Engineer: A tryptophan on a strand marks this site on a WYL domain-containing protein from the Patescibacteria group. The target sequence is: MYHNIHEPITVAGIYEHGRFRPIKFRWQQQLFTITQICSVHDFRDGSIHKRRFSVMAKDTVYLLEFNRQQEHWFLEELWVES

The starting minibinder, 76 residues long, is: SREEEARRKAEEFVEYLKSLGYSEEELGKVLKRLLAAFLFINPEYMSPENMEKLKREAAEAAKSGESINDFFDRVF

A model of the two together, with the target as the first chain:
């Protein structure tokens, strides 16, 4: 089951070997620990460079989006396996 | 549906990975990870050309003895 969210979030992670690895995010005052990064890809939204991370936390997959110019994070979608 | 399509593609790729010598146990541990990758990757990256490239890279990984998790870390 997919849910379109499109809400700002806070993400914590570490830079390791020149790449950012998200570890946790906070959404609606709840903390989620990322257990697996499933995919990472860059894309452009007009002139804006963005990077998307699909990640697992517990039994849910979250699509996190980073605006590389503004340095803002959004939760775009989530998927719960049915 | 989007989920059904992603599952079909993931299962096809798992069958290909089995043909390269990855064990069923090893692949079972990463199936949900692979499904999630196919669900959320930009459809543009799932073109026939990119799928063939992914298959070529998987064949090289299997030849070199790279673990499935290390391979997925590199390509996804």
């Amino acid at each position: 089951m997919y849910h379109n969210i499109h809400e700002p979030i806070t993400v914590a992670g570490i830079y390791e070997h020149g790449r950012f690895r998200p570890i946790k995010f906070r959404w609606q005052q709840q903390l989620f620990t990322i257990t697996q990064i499933c995919s990472v890809h860059d894309f452009r939204d007009g002139s804006i460079h963005k990077r998307r991370f699909s990640v697992m936390a517990k039994d849910t997959v979250y699509l996190l989006e980073f605006n590389r110019q503004q340095e803002h994070w959004f939760l775009e979608e989530l998927w719960v396996e049915s | 549906s989007r989920e059904e399509e992603a599952r079909r593609k993931a299962e096809e790729f798992v069958e290909y990975l089995k043909s390269l010598g990855y064990s069923e146990e090893e692949l079972g541990k990463v199936l949900k990870r692979l499904l999630a990758a196919f669900l959320f990757i930009n459809p543009e990256y799932m073109s026939p050309e990119n799928m063939e490239k992914l298959k070529r890279e998987a064949a090289e990984a299997a030849k070199s003895g790279e673990s499935i998790n290390d391979f997925f870390d590199r390509v996804f």

Analyst: That tryptophan is the target's Trp79, and the binder's first two helices both reach it. Every structure and binding effect here is computed, not measured. Each candidate is built on the best design so far, the reference, and compared with it.

Engineer: Does mutating binder phenylalanine 40 to tryptophan favour or disfavour binding? From helix 2, Phe40 touches target Tyr2, Ser54, Val61, Leu63, Glu77 and Trp79.

Analyst: It is predicted to disfavour binding strongly. No reliable bound arrangement emerges, perhaps because the larger indole fits poorly among those residues.

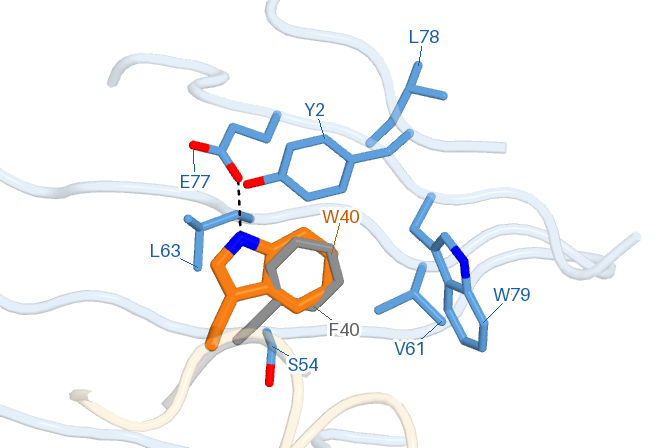
Binder phenylalanine 40 (gray) to tryptophan (orange), with target residues including Tyr2, Leu63 and Trp79 in blue. Throughout, dashed lines are the polar contacts of just the one model drawn; the text counts only contacts that most of the models share.

Engineer: Would alanine 36 to serine with phenylalanine 76 to tyrosine compromise the binder's hold? Ala36 rests against target Cys38 and Val61, while the terminal Phe76 touches target Ser39 and pairs backbones with Val40.

Analyst: Yes, severely, according to the prediction. The binder has no convincing placement. Either added hydroxyl might be costly to bury, but their effects cannot be separated.

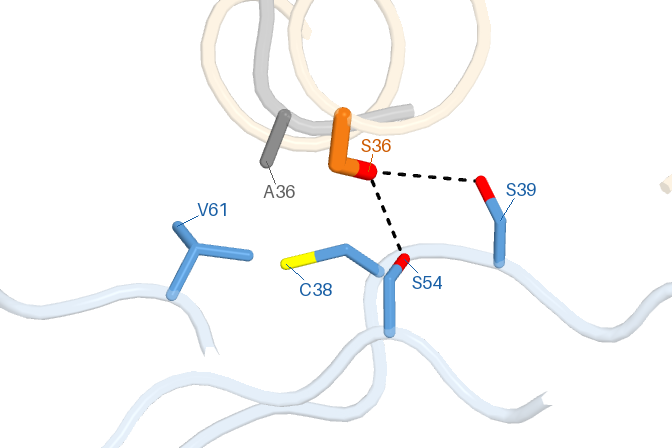
Binder alanine 36 to serine, near target Cys38, Ser54 and Val61.

Engineer: In helix 2, binder Lys32 touches target Met56, hydrogen-bonds to the Asp59 backbone and forms a salt bridge with Glu81. Is weaker binding expected from lysine 32 to histidine?

Analyst: Yes, much weaker binding is predicted, and the complex becomes uncertain. Histidine, shorter and mostly uncharged, probably cannot replace lysine's reach and charge.

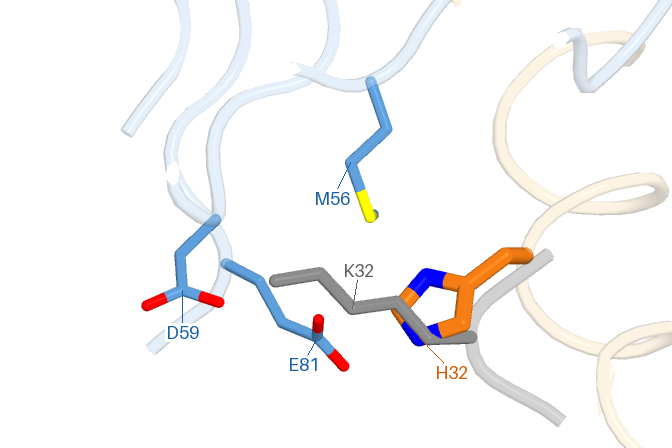
Binder lysine 32 to histidine, with target Met56, Asp59 and Glu81.

Engineer: Does binding rise after arginine 2 to tyrosine plus phenylalanine 76 to lysine? Binder Arg2, in helix 1, lies against target Tyr2 and pairs with Glu77.

Analyst: No, predicted binding falls steeply, leaving no trustworthy structure. Losing either the arginine's charge or the terminal ring could be responsible.

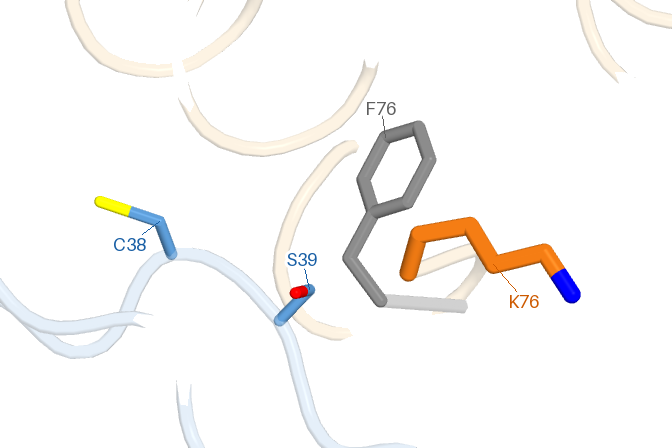
Binder phenylalanine 76 to lysine, beside target Cys38 and Ser39.

Engineer: Is phenylalanine 76 to serine alone a neutral change? It removes the ring next to target Ser39.

Analyst: No, it is predicted to be detrimental. Binder Ser76 makes a backbone hydrogen bond to target Arg19 in place of the Ser39 and Val40 contacts. New contacts elsewhere, with target Ile37 and His41, apparently do not compensate.

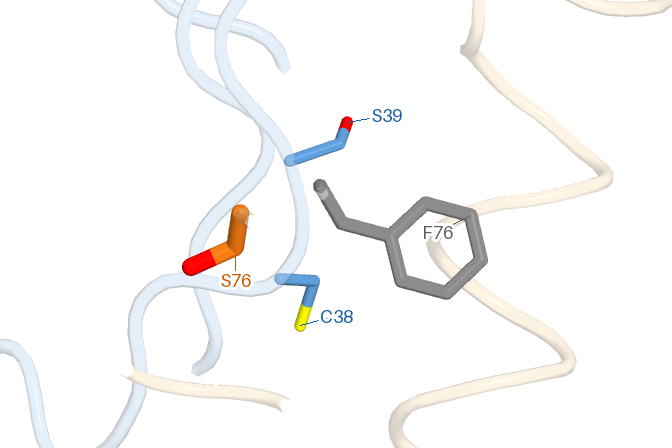
Binder phenylalanine 76 to serine, beside target Cys38 and Ser39.

Engineer: Comment on arginine 2 to tyrosine with alanine 36 to glycine, which replaces the partner of target Glu77 and removes the methyl against Cys38 and Val61.

Analyst: The pair heavily disfavours modelled binding. The new tyrosine only grazes target Tyr2, the glycine backbone bonds to target Ser54, and binder Lys32 loses its polar contacts. Lost charge pairing and lost packing may both contribute.

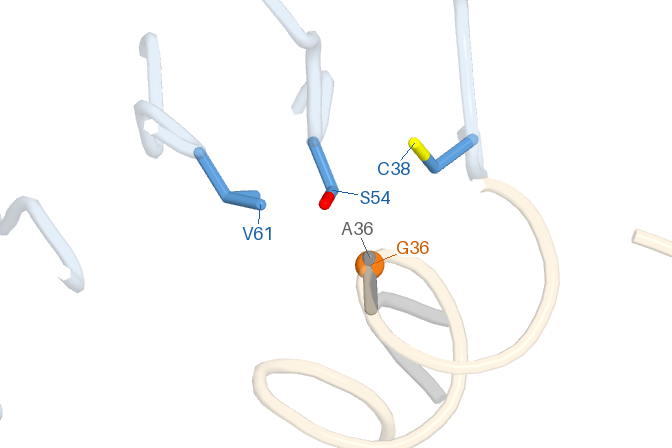
Binder alanine 36 to glycine, with target Cys38, Ser54 and Val61.

Engineer: Would leucine 39 to isoleucine with phenylalanine 76 to methionine loosen the hold? Binder Leu39, in helix 2, meets target Tyr2 and Trp79.

Analyst: Yes, a looser hold is expected. Isoleucine keeps both partners, and methionine keeps the backbone bond to target Val40. However, packing against target Ser39 disappears, as does binder Lys32's salt bridge, and either loss might matter.

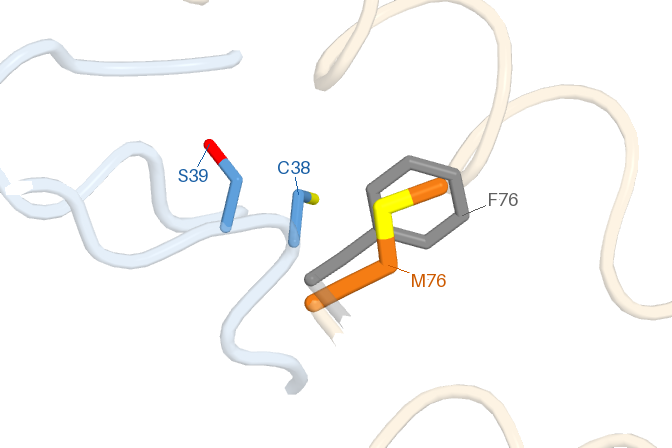
Binder phenylalanine 76 to methionine, near target Cys38 and Ser39.

Engineer: Binder Ala37 only brushes target Cys38 and Ser39, and the loop's Tyr45 has no lasting contact. Is alanine 37 to tyrosine with tyrosine 45 to histidine expected to bind less well than the reference?

Analyst: Yes, weaker binding is predicted. Yet the new tyrosine meets target Ser39, the histidine meets His41, and further packing appears elsewhere. The contacts do not explain this decline.

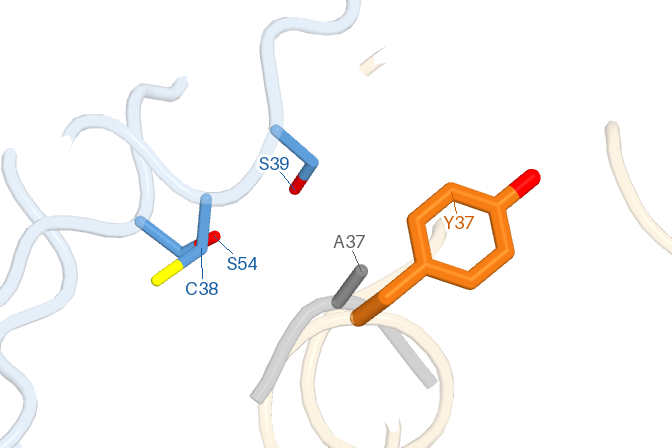
Binder alanine 37 to tyrosine, with target Cys38, Ser39 and Ser54.

Engineer: Determine whether binding rises after leucine 35 to glutamate. This helix 2 leucine leans on target Trp79.

Analyst: No, computed binding falls sharply. The glutamate still touches Trp79 but sits close to target Glu81, so repulsion between negative charges is a likely cause.

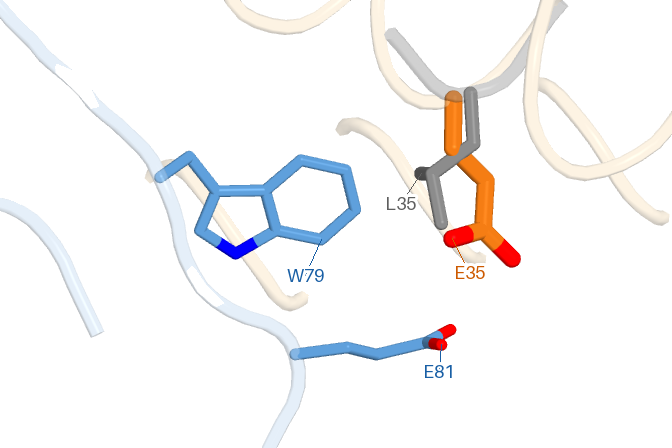
Binder leucine 35 to glutamate, near target Trp79 and Glu81.

Engineer: Is glutamate 3 to proline neutral? Binder Glu3, in helix 1, both rests against target Trp79 and hydrogen-bonds to it.

Analyst: No, it is highly detrimental in the prediction. Proline scarcely reaches Trp79, and binder Lys32 loses its salt bridge. Proline's side chain cannot accept a hydrogen bond, which plausibly explains part of the cost.

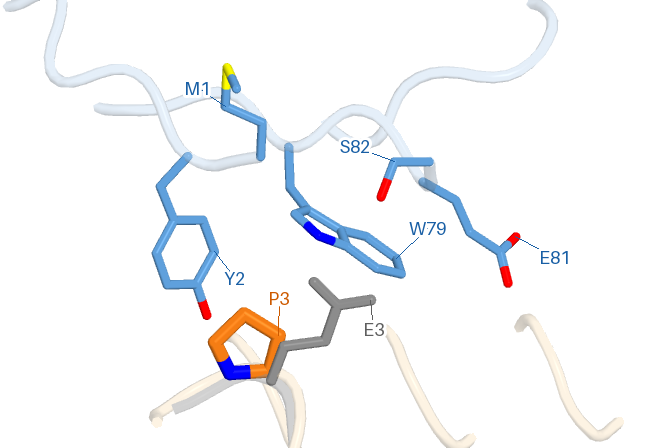
Binder glutamate 3 to proline, with target Met1, Tyr2 and Trp79.

Engineer: Does isoleucine 41 to methionine favour or disfavour binding? This binder loop residue just skims target His41.

Analyst: It favours predicted binding, and this candidate becomes the reference. Methionine is unbranched and more flexible, but it too only skims His41, so the contacts leave the gain unexplained.

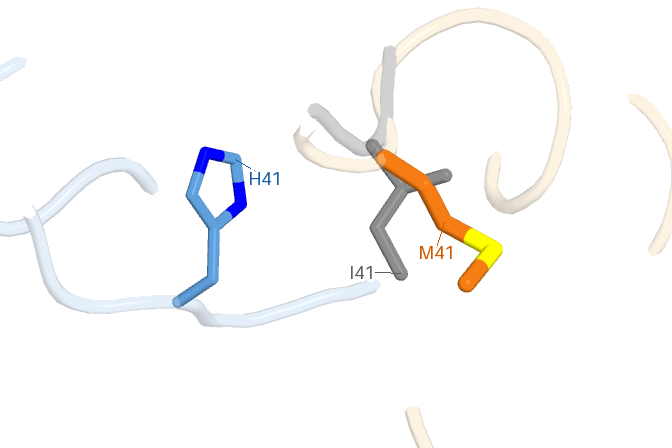
Binder isoleucine 41 to methionine, beside target His41.

Engineer: Would arginine 7 to tyrosine compromise the hold? From helix 1, binder Arg7 forms a salt bridge with target Glu81.

Analyst: Yes, the predicted hold is far poorer, with no dependable bound structure. Tyrosine lacks the positive charge that presumably suits this acidic neighbour.

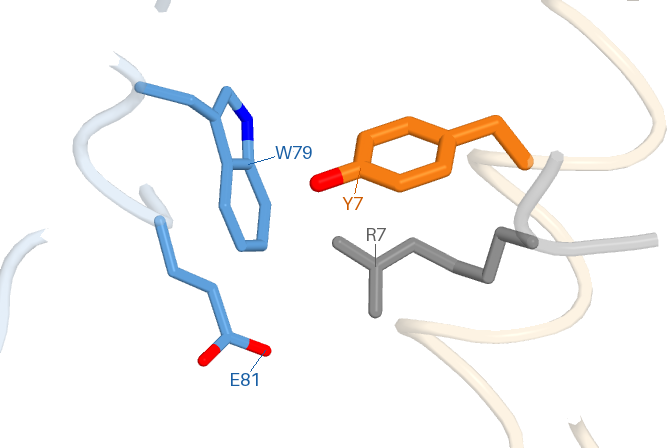
Binder arginine 7 to tyrosine, overlaid on the earlier design's pose, with target Trp79 and Glu81.

Engineer: Is weaker binding expected from returning methionine 41 to isoleucine while changing tyrosine 45 to phenylalanine? Neither binder residue has a firm contact.

Analyst: No, comparable binding is predicted, and the reference keeps Met41 and Tyr45. Isoleucine grazes target Ser39 and His41, while phenylalanine finds no steady partner. Since methionine helps on its own, phenylalanine may be offsetting the reversal.

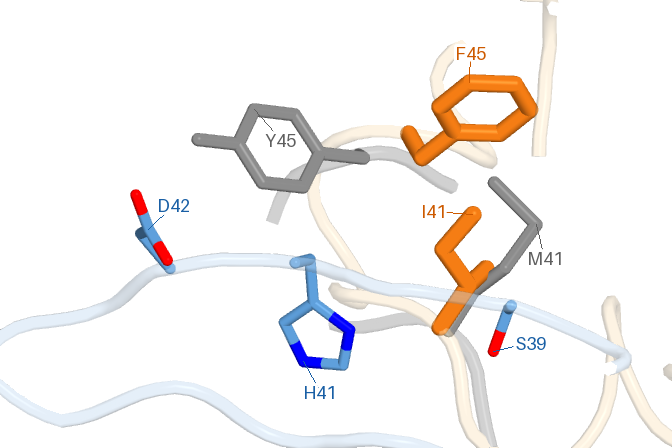
Binder methionine 41 to isoleucine and tyrosine 45 to phenylalanine, with target Ser39, His41 and Asp42.

Engineer: Does binding rise after arginine 2 to isoleucine with glutamate 3 to methionine? Binder Arg2 pairs with target Glu77, and Glu3 hydrogen-bonds to target Trp79 and the Met1 backbone.

Analyst: No, predicted binding drops greatly, with no credible placement. The hydrophobic replacements probably forfeit those polar bonds, though the share of each mutation is unknown.

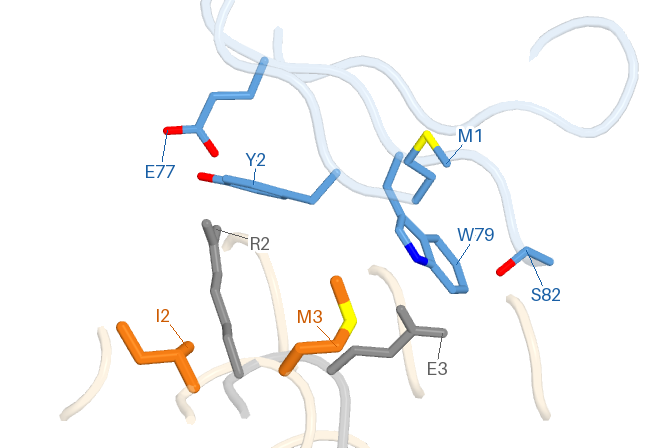
Binder glutamate 3 to methionine and arginine 2 to isoleucine, with target Tyr2, Glu77 and Trp79.

Engineer: Is asparagine 42 to proline a neutral change? Next to Met41 in the binder's loop, Asn42 lightly touches target His41 and Phe43.

Analyst: No, it is predicted to be beneficial, and Pro42 joins the reference. It settles against target His41, while binder Met41 now meets target Ser39. Proline restricts the backbone and may hold the loop in a suitable shape.

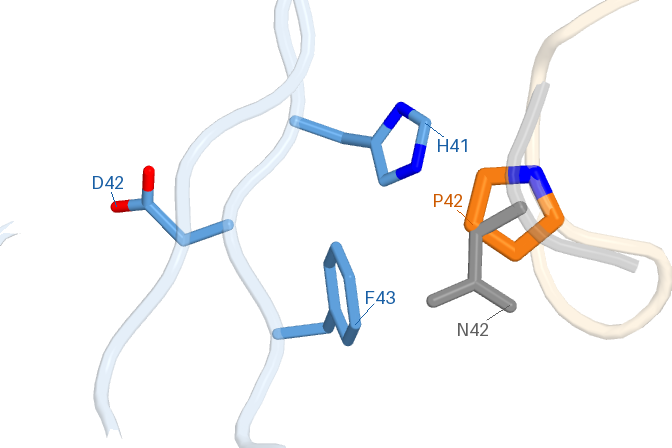
Binder asparagine 42 to proline, near target His41, Asp42 and Phe43.

Engineer: With Met41 and Pro42 in the reference, comment again on phenylalanine 40 to tryptophan, amid target Tyr2, Leu63 and Trp79.

Analyst: It again strongly disfavours computed binding. The indole adds contacts with target Tyr62 and Leu78 and a hydrogen bond to Glu77, but binder Met41 leaves target Ser39. Accommodating the larger ring may strain the surrounding fit.

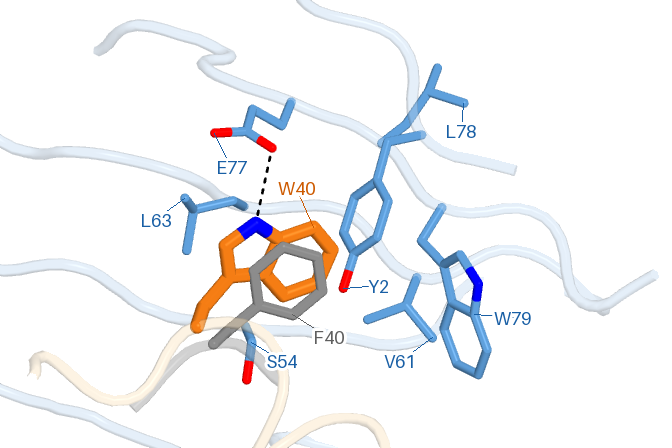
Binder phenylalanine 40 to tryptophan, among target Tyr2, Glu77, Leu78 and Trp79.

Engineer: Would arginine 2 to tryptophan, alone, compromise the hold at target Tyr2 and Glu77?

Analyst: Yes, it is expected to weaken. Tryptophan hardly touches Tyr2 and cannot form the Glu77 salt bridge, and several helix 2 contacts shift. This single mutation suggests that arginine's charge and reach matter more than bulk.

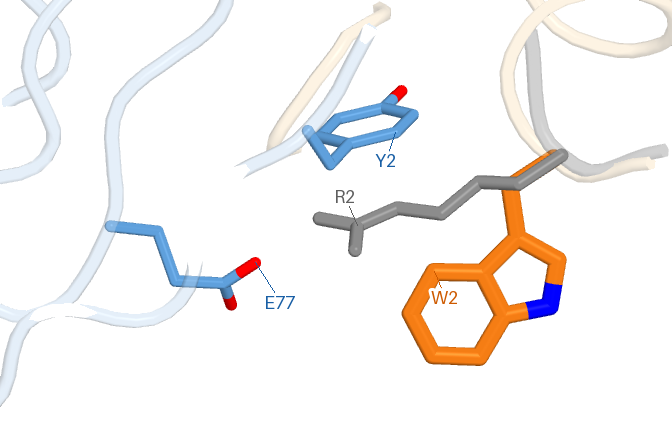
Binder arginine 2 to tryptophan, with target Tyr2 and Glu77.

Engineer: Is valine 14 to leucine, in helix 1, with tyrosine 45 to lysine expected to bind less well? Neither original residue steadily contacts the target.

Analyst: No, better binding is predicted, and both enter the reference. Leu14 still has no steady target contact, and Lys45 grazes target His41. Binder Leu39 gains a backbone hydrogen bond to target Tyr2 and Phe40 reaches target Leu78, while binder Leu35 and Met41 lose packing. The binder may sit a little differently, but neither mutation can take sole credit.

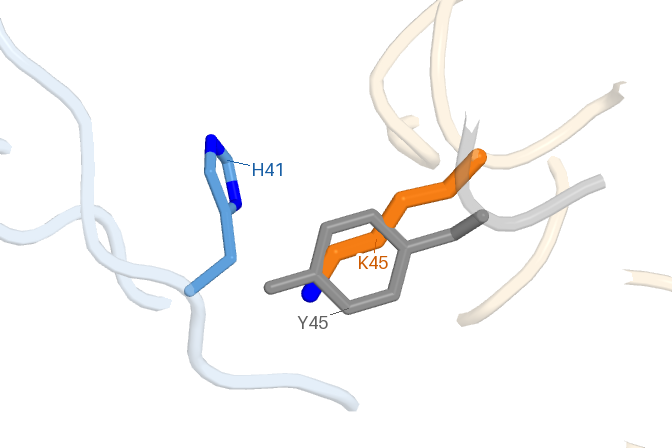
Binder tyrosine 45 to lysine, beside target His41.

Engineer: Determine whether binding rises after glutamate 3 to tryptophan with proline 42 to glutamine. Glu3 bonds to target Trp79 and the Met1 backbone, and Pro42 lies against target His41.

Analyst: No, predicted binding falls far below the reference. Tryptophan touches target Tyr2 and Trp79 without those hydrogen bonds, glutamine still meets His41, and binder Leu39 loses its packing against Tyr2. Missing bonds or a looser loop could be responsible.

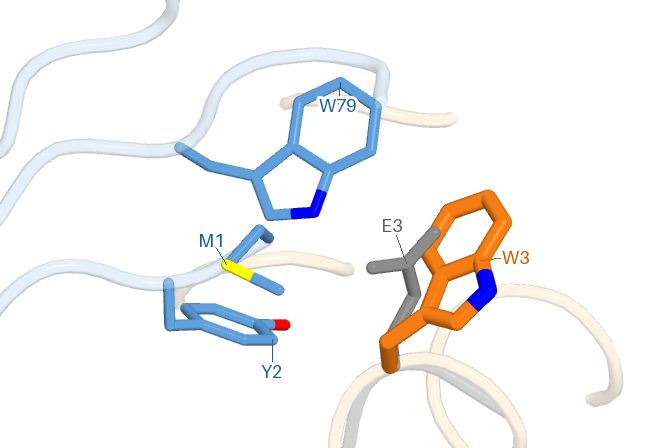
Binder glutamate 3 to tryptophan, with target Met1, Tyr2 and Trp79.

Engineer: Which design is best overall?

Analyst: The one carrying Leu14, Met41, Pro42 and Lys45, predicted to bind far better than the start. Its sequence is: SREEEARRKAEEFLEYLKSLGYSEEELGKVLKRLLAAFLFMPPEKMSPENMEKLKREAAEAAKSGESINDFFDRVF

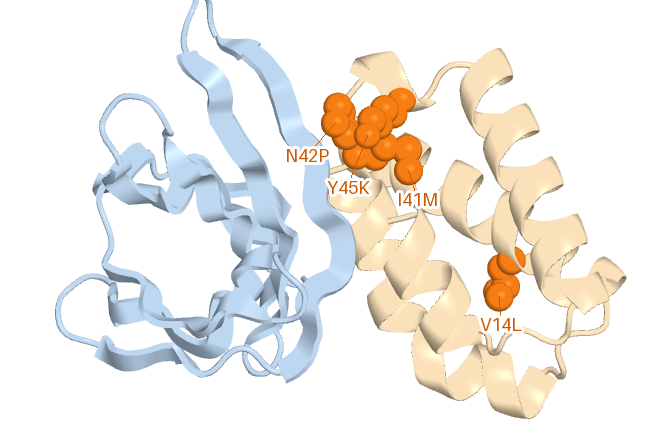
The whole final complex, with the target pale blue, the binder pale orange and side chains that differ from the start as orange spheres.

Engineer: What does this target want from a binder?

Analyst: The predictions favour a closely fitted hydrophobic face: binder Phe40 among target Tyr2, Val61, Leu63 and Trp79, with Leu39 alongside and small Ala36 against target Cys38, although those last two are only mutated in pairs. Around that face, they favour binder Arg2 pairing with target Glu77, Glu3 bonding to target Trp79, Lys32 reaching the target's Asp59 backbone, and Phe76 lying along target Ser39 and Val40.

They disfavour tryptophan at binder position 40, a negative charge at 35, and replacing the charged residues at 2, 3, 7 or 32. The predicted gains come largely from the loop beside target His41, with Met41, Pro42 and, jointly with Leu14, Lys45, while the central side chains stay unchanged.